# Designing a minibinder for a KilA-N domain-containing protein

The target is a KilA-N domain-containing protein from Enterobacterales.

Target sequence: MANHVMGYGAPKNHSHLAIEGIFVRRDAAGRFCLNDFQRAAGGEERHNPNRWLRSEMAAQLITELTPDMAFAPVDVVRGGINPGTYACKELVYAYAMWISAAFNLKVIRTFDAVQNTMTTLTSDRIQAGVDLSPGLDTT

Starting binder: MTKREAFLAFEALSQAISAQQYENGGDKNLTLKEKVDESIKFFEENMPDPEGKYMIKNLKKLKKMSDEELEKFVDEMSKKYMNEDEDEQ

Folding the sequences together gives this model.
Amino acid sequence: MANHVMGYGAPKNHSHLAIEGIFVRRDAAGRFCLNDFQRAAGGEERHNPNRWLRSEMAAQLITELTPDMAFAPVDVVRGGINPGTYACKELVYAYAMWISAAFNLKVIRTFDAVQNTMTTLTSDRIQAGVDLSPGLDTT
Amino acid sequence: MTKREAFLAFEALSQAISAQQYENGGDKNLTLKEKVDESIKFFEENMPDPEGKYMIKNLKKLKKMSDEELEKFVDEMSKKYMNEDEDEQ
């Protein structure tokens, strides 16, 4: 196995998001670590989330999203054990498209697959009369 | 501890704690040592394969550090993580 590479396998828990086998970190607000998407897209320095954040497109999206959200659409964490750029789902899609249309499509399809799975599991468990309460969008 | 082992240990810690913070809406008031222990448990429960065992092996190297050594390790690694991604503003 490639024990010396940057990549690592995703946890087996189905509530965790993985893109191209890369576990995507989330913060307490549920935002997604863009640096993990960067790794999933090939880990190229030119795709650094900070470069994207300086774009006019990112600024415009953040401005449009801010009134609709209970928390900031993006948070840049520079220290501690979880450094990285954490962004809401809408910004993830924009960042992924900035990388490439092909990558954006993979991201969209992965989010769609997770949503469909969580919706189905929740419906089945409610119909079975069991009060199960795992988060629908956990990790 | 080699540079690669240090990086992998930090990534494993970050991955595990990020997952727990999201699931719990934040963490309890845990020390860094307690977070290392929780991270080992996370991989034991969620990644029972050779790659998960490798993550745990690297996390266990952090358990040998004093509290002060671990705090310095985390500070140094977070700075390298953010600085190695070019501009950070």

All structures here are computed, so every effect on binding is a prediction rather than a measurement.

## The edges of the interface

Q: Binder Gln15, in helix 1, rests against target Tyr8 and Phe23, while Ser78, in helix 4, lies on target Gly79 and Pro83. What happens with Q15L and S78G together?

A: The mutant is predicted to bind about as well as the starting design, which remains the incumbent, or best design so far. Leucine keeps only the Phe23 contact, glycine grazes the target's Arg78–Pro83 loop, and binder Tyr81 loses touch with target Arg39. These losses seem affordable, though the two changes could mask each other.

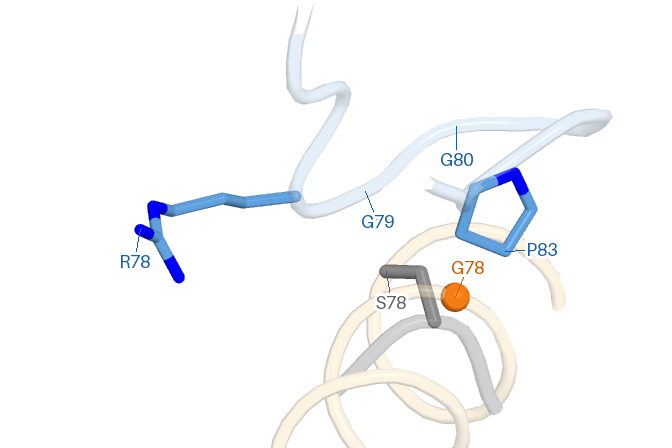
S78G beside target Arg78, Gly79, Gly80 and Pro83, with the old side chain gray, the new one orange and target residues blue. Dashes in these pictures mark polar contacts in a single prediction; a bond that most other predictions lack is treated as absent in the text.

Q: Binder Glu88, in helix 5, has no stable contact with the target. What does E88D do?

A: Expected affinity hardly moves, and the incumbent stays. Aspartate only brushes target Arg54, so shortening this peripheral side chain while keeping its charge probably matters little.

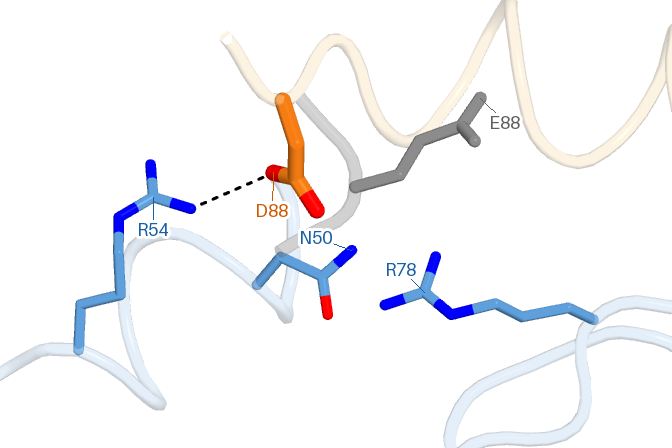
E88D near target Asn50, Arg54 and Arg78, with the old binder overlaid on the new pose.

Q: Binder Met55, in helix 3, leans on target Tyr8. How does M55L fare?

A: The modelled interaction is essentially unchanged, and the change is dropped. Leucine makes no lasting target contact, and binder Tyr81 again parts from target Arg39. Methionine's contact with the ring apparently contributes little.

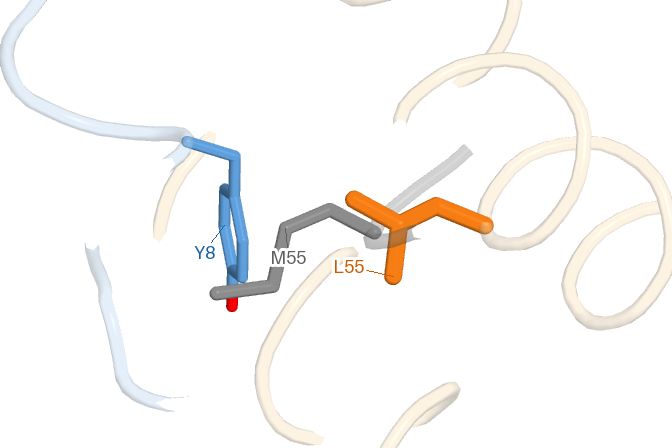
M55L and target Tyr8.

Q: In helix 1, binder Tyr22 lies against target Arg26 and hydrogen-bonds to it, while Glu23 skims target Asn13. What follows from Y22F with E23L?

A: The mutant is about as likely to bind, by the model, and is not kept. Phenylalanine lacks the bonding hydroxyl but sits against target Arg26 and Gly30. Leu23 meets target His14, as do binder Phe42 and Asn46. The added packing may offset the lost hydrogen bond.

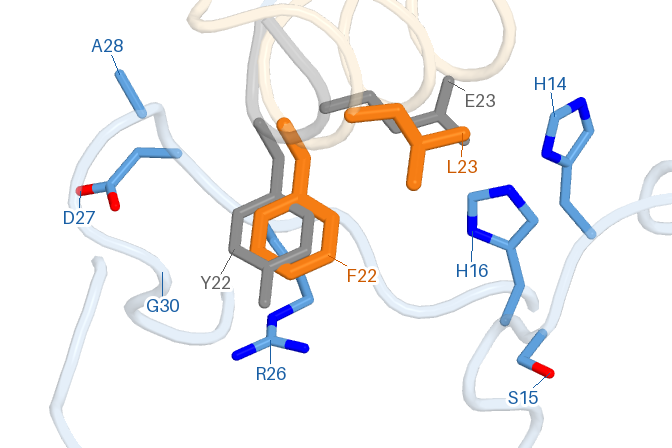
Y22F and E23L with target His14, His16, Arg26 and Gly30.

## The arginine patch and neighboring loops

Q: Binder Tyr81, in helix 4, hydrogen-bonds to target Arg25 and Arg39 and packs against Asn35, Arg39 and Pro83. What is the effect of Y81E?

A: This change is expected to enhance affinity, and the mutant becomes the incumbent. Glutamate forms salt bridges with both arginines and still touches Pro83, while binder Ser14 gains contact with target Ile81. A negative carboxylate probably complements this positive patch better than a neutral hydroxyl does.

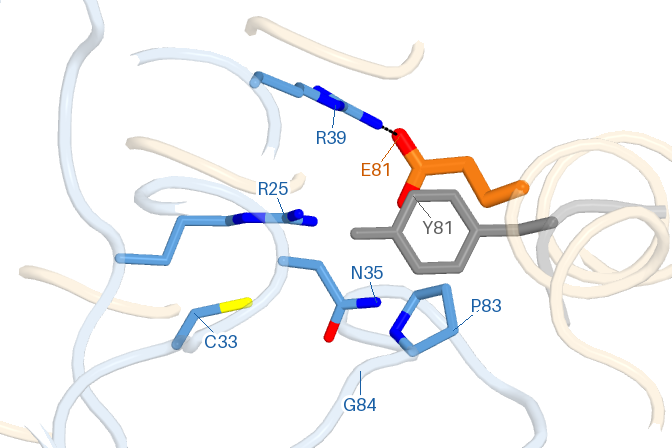
Y81E among target Arg25, Asn35, Arg39 and Pro83.

Q: Binder Glu81 now pairs with target Arg25 and Arg39 and rests on Pro83. What about E81V?

A: The modelled interaction gets weaker, so glutamate stays. Valine retains the Pro83 contact but cannot form salt bridges, and binder Ser14 loses a backbone hydrogen bond to target Asn82. Nonpolar packing seems a poor substitute for charge here.

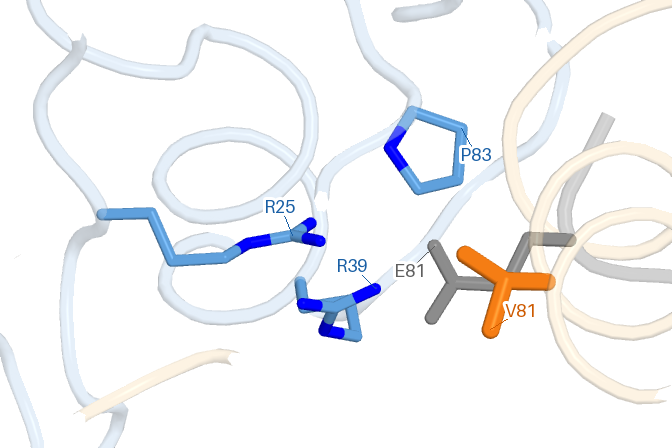
E81V with target Arg25, Arg39 and Pro83.

Q: Binder Val74, also in helix 4, sits against target Gly80 and Ile81. How does V74A compare with the incumbent?

A: It is predicted to bind worse and is set aside. Alanine scarcely reaches Gly80, and the binder shifts. Binder Ser14 and Leu32 come off target Ile81, Ser14 loses its backbone bond to target Asn82, and binder Glu81 approaches the similarly charged target Asp36. Valine's branched side chain likely helps hold the nonpolar cluster around Ile81 together.

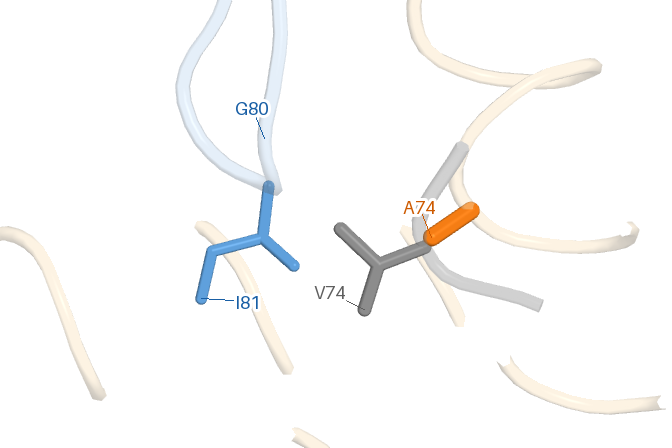
V74A beside target Gly80 and Ile81.

Q: Binder Met47, in a loop, lightly touches target Gly9, Ala10 and Pro11 in the incumbent. What does M47T bring?

A: The change is expected to reduce affinity, so methionine remains. Threonine finds no steady partner, and the pose moves. Binder Ser78 gains a hydrogen bond to the backbone of target Gly80, but Ser14 loses its bond to target Arg25 and its packing on Ile81. Binder Glu81 gives up its salt bridge to target Arg39 and nears Asp36. Methionine's faint contacts do not explain such distant effects.

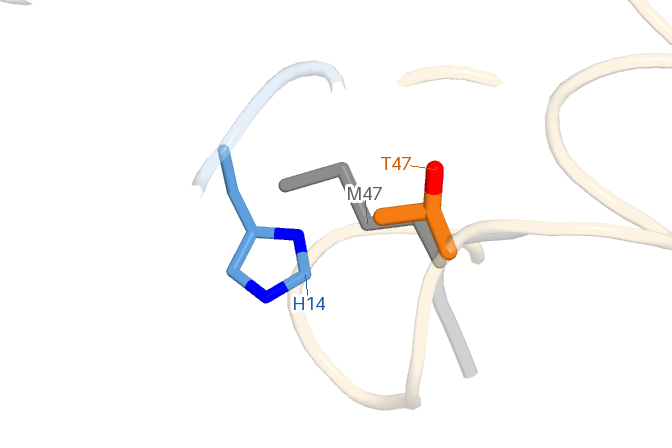
M47T near target His14, with the old binder superimposed on the new pose.

Q: Binder Ser18, in helix 1, nestles against target Arg25. What happens with S18I?

A: The mutant is far less likely to bind, by the model, and is discarded. It has no reliable docked arrangement from which to read contacts. Plausibly, the bulky, branched isoleucine cannot fit where serine approaches the target so closely.

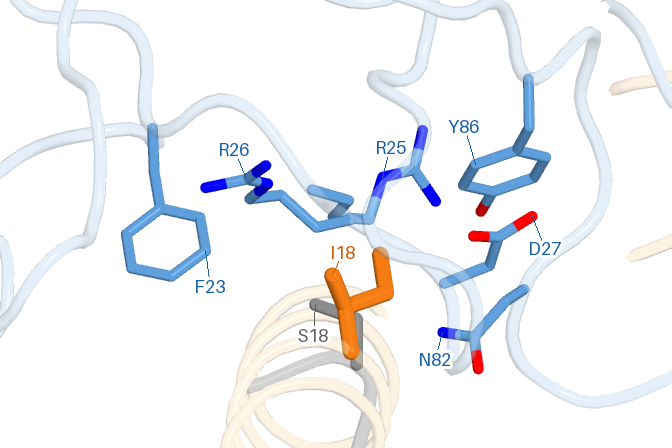
S18I placed on the earlier design's pose, near target Phe23, Arg25, Arg26 and Asn82.

Q: Binder Ser78 lies on target Gly79 and Pro83, while Gln89, at the binder's tail, has no regular partner. What comes of S78D plus Q89H?

A: The modelled interaction gets much weaker, and neither change is kept. The binder cannot be placed with confidence. Glycine was tolerated at position 78, so aspartate's size and charge against the loop are the likelier problem, but the pairing leaves this unproven.

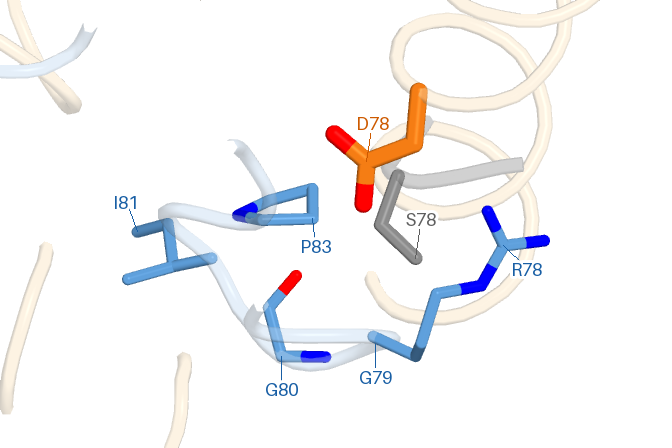
S78D beside the target loop containing Arg78, Gly79, Gly80, Ile81 and Pro83.

Q: In the incumbent, binder Glu11 in helix 1 only grazes target Met6 and Arg39, and Phe42 in helix 2 rests on target Pro11. How do E11M and F42Y perform together?

A: The mutant is predicted to bind far better and takes over as the incumbent. Methionine lies along target Arg25 and Arg39, and tyrosine's hydroxyl hydrogen-bonds to target His16. The pose shifts, bringing binder Gln15 against target Arg25 and binder Glu81 near target Asp36. Flexible methionine may suit the arginines' hydrocarbon stems while tyrosine adds a polar anchor, but neither change can be credited alone.

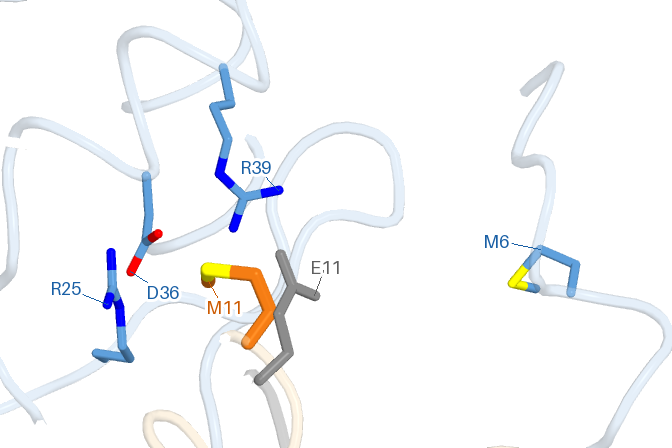
E11M with target Met6, Arg25, Asp36 and Arg39.

Q: Binder Glu81 now forms a salt bridge with target Arg25, touches Pro83 and sits close to Asp36. What does E81A do?

A: It is expected to reduce affinity, and the incumbent stands. Alanine makes only glancing contact with Pro83. Together with the valine result, this suggests that the salt bridge is worth more than any relief from repulsion by Asp36.

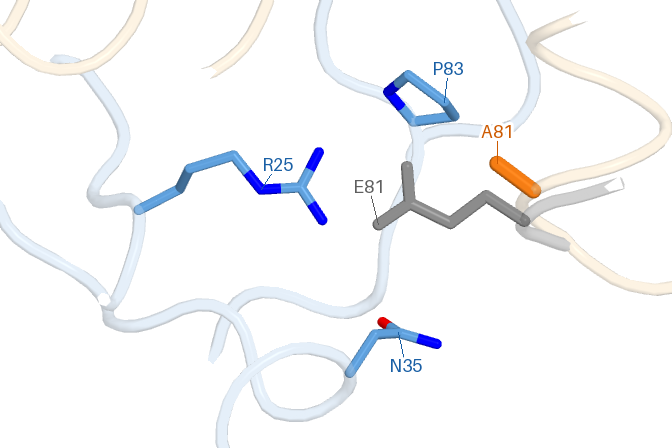
E81A with target Arg25, Asn35 and Pro83.

## Helix 5 and the middle of helix 1

Q: Binder Asp85, in helix 5, hydrogen-bonded to target Asn35 and Asn48 at the start but has no steady contact in the incumbent. What about D85T?

A: Predicted binding stays about level, and aspartate is retained. Threonine also fails to engage the target, which suggests that this position now lies outside the working interface.

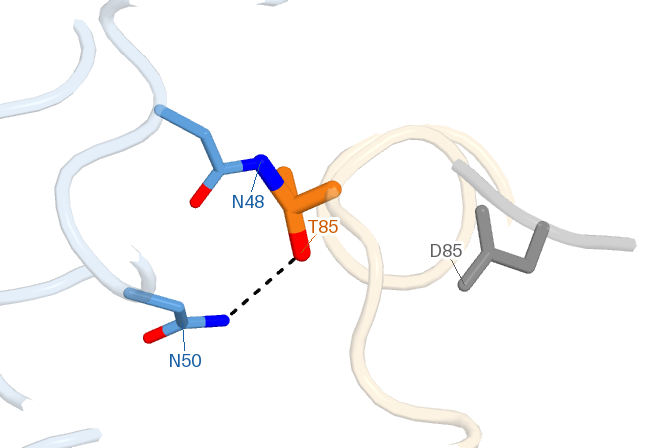
D85T near target Asn48 and Asn50, with the old binder overlaid on the new pose.

Q: Binder Ser14, in helix 1, hydrogen-bonds to target Arg25, Asn82 and the backbone of Ile81, and also packs against Ile81. How does S14H fare?

A: The mutant is predicted to bind far worse and is rejected. No dependable pose emerges. Histidine can form hydrogen bonds too, but its ring is probably too large for a site where a small hydroxyl reaches several partners at once.

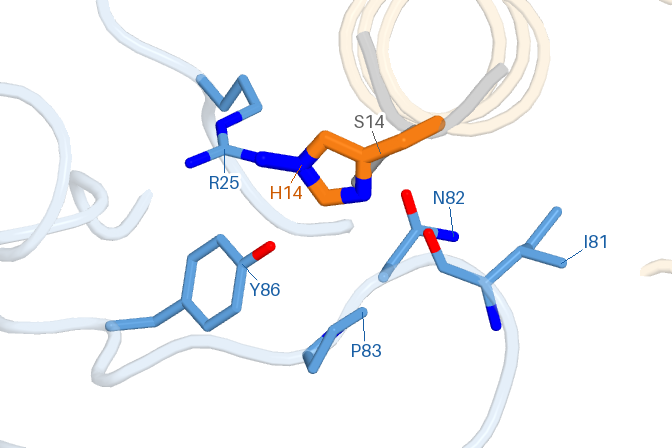
S14H among target Arg25, Ile81, Asn82, Pro83 and Tyr86.

## The target's N-terminal stretch and the binder's periphery

Q: Binder Phe7, in helix 1, brushes target Arg39, and Asn46, in helix 2, skims target Pro11, Lys12 and Asn13. What follows from F7L with N46Y?

A: The pair is expected to reduce affinity sharply, so the incumbent holds. Leucine has no stable contact, while tyrosine packs against target Asn13 and makes a backbone-to-backbone hydrogen bond with Lys12. The binder moves, taking its Met11 and Gln15 off target Arg25 and its Glu81 away from target Asp36. The new contacts may come at the cost of the overall fit, though either change could be responsible.

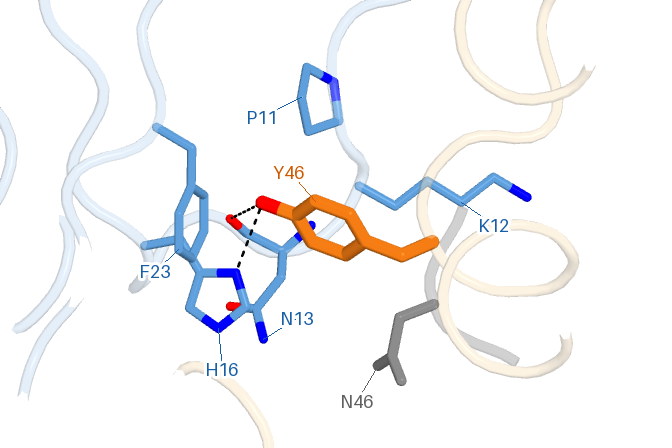
N46Y with target Pro11, Lys12, Asn13, His16 and Phe23.

Q: Binder Phe7 still just reaches target Arg39, and Met47 has no lasting contact in the incumbent. What is the effect of F7Y with M47F?

A: The modelled interaction is about as strong as before, and both changes are left behind. Tyr7 grazes Arg39 much as phenylalanine did, Phe47 settles against target His16, and binder Glu81 is no longer close to target Asp36. Aromatic rings appear acceptable at both positions, without a clear benefit.

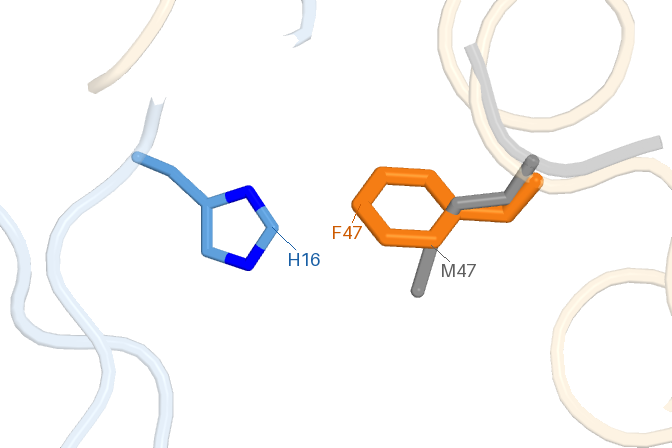
M47F beside target His16, with the old binder superimposed on the new pose.

Q: Binder Asp85 remains without a steady target partner. What happens when D85R reverses its charge?

A: The mutant is no more or less likely to bind, by the model, and the incumbent stays. Arginine makes no stable contact either, supporting the view that this position contributes little.

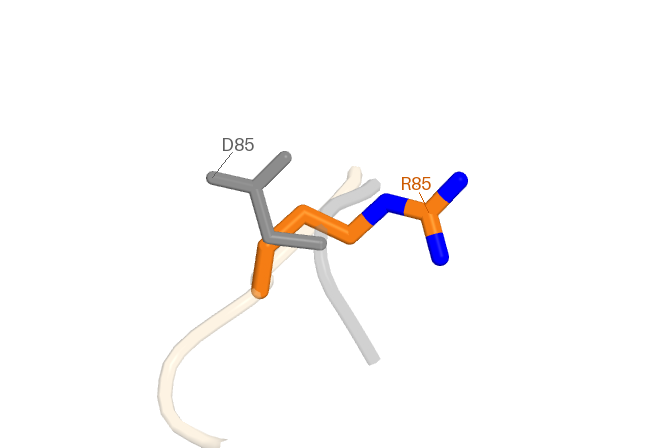
D85R, with the old binder overlaid on the new pose and no target residue near enough to draw.

Q: Binder Met55, in helix 3, has no consistent target contact in the incumbent. What does M55A do?

A: The mutant is predicted to bind better and becomes the incumbent. Alanine packs against target Tyr8, as does binder Leu8, which also gains a backbone hydrogen bond to it. Binder Phe7 meets target Met6, while Met11 and Gln15 leave target Arg25. A small side chain probably lets Tyr8 settle closer, offering room that the larger leucine did not provide earlier.

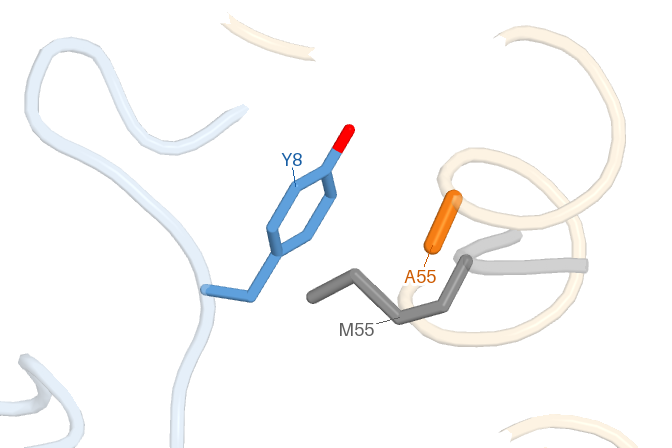
M55A and target Tyr8.

## What the target wants from a binder

The best design carries Y81E, E11M, F42Y and M55A. It is predicted to bind far better than the starting design, with a confidently modelled interface.

Final binder: MTKREAFLAFMALSQAISAQQYENGGDKNLTLKEKVDESIKYFEENMPDPEGKYAIKNLKKLKKMSDEELEKFVDEMSKKEMNEDEDEQ

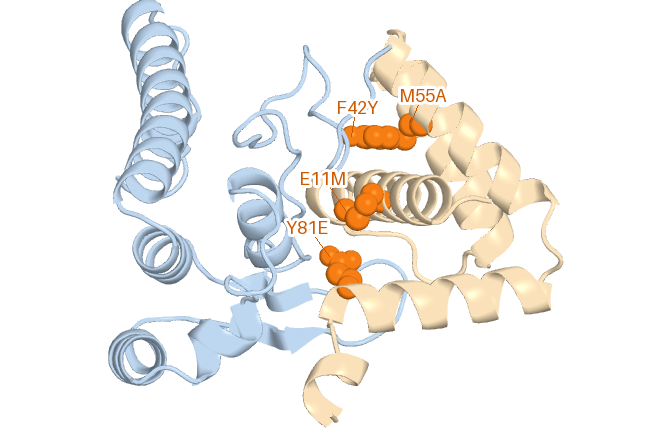
The whole final complex, with the target pale blue, the binder pale orange and side chains that differ from the start as orange spheres.

The predictions favor small, polar residues at binder positions 14 and 18. Ser14 hydrogen-bonds to target Arg25, Ile81 and Asn82, and Ser18 fits against target Arg25 and Arg26. They also favor nonpolar cover for the target's Ile81–Pro83 loop, supplied by binder Phe10, Leu13, Ile17, Leu32, Val74 and Met82, although only Val74 among these was tested.

Binder position 81 does best with negatively charged glutamate facing target Arg25. Position 55 does best with small alanine, which joins binder Leu8, Met11 and Ala12 around target Tyr8. Binder Met11 and Tyr42 are favored as a pair, though the Tyr42 bond to target His16 is not among the final design's contacts.

The predictions argue against bulk at binder positions 14 and 18, losing the charge at 81, trimming Val74 and placing threonine at 47. They also disfavor S78D with Q89H and F7L with N46Y, each tested only as a pair. The changes tried at binder positions 85 and 88 make little difference to predicted binding.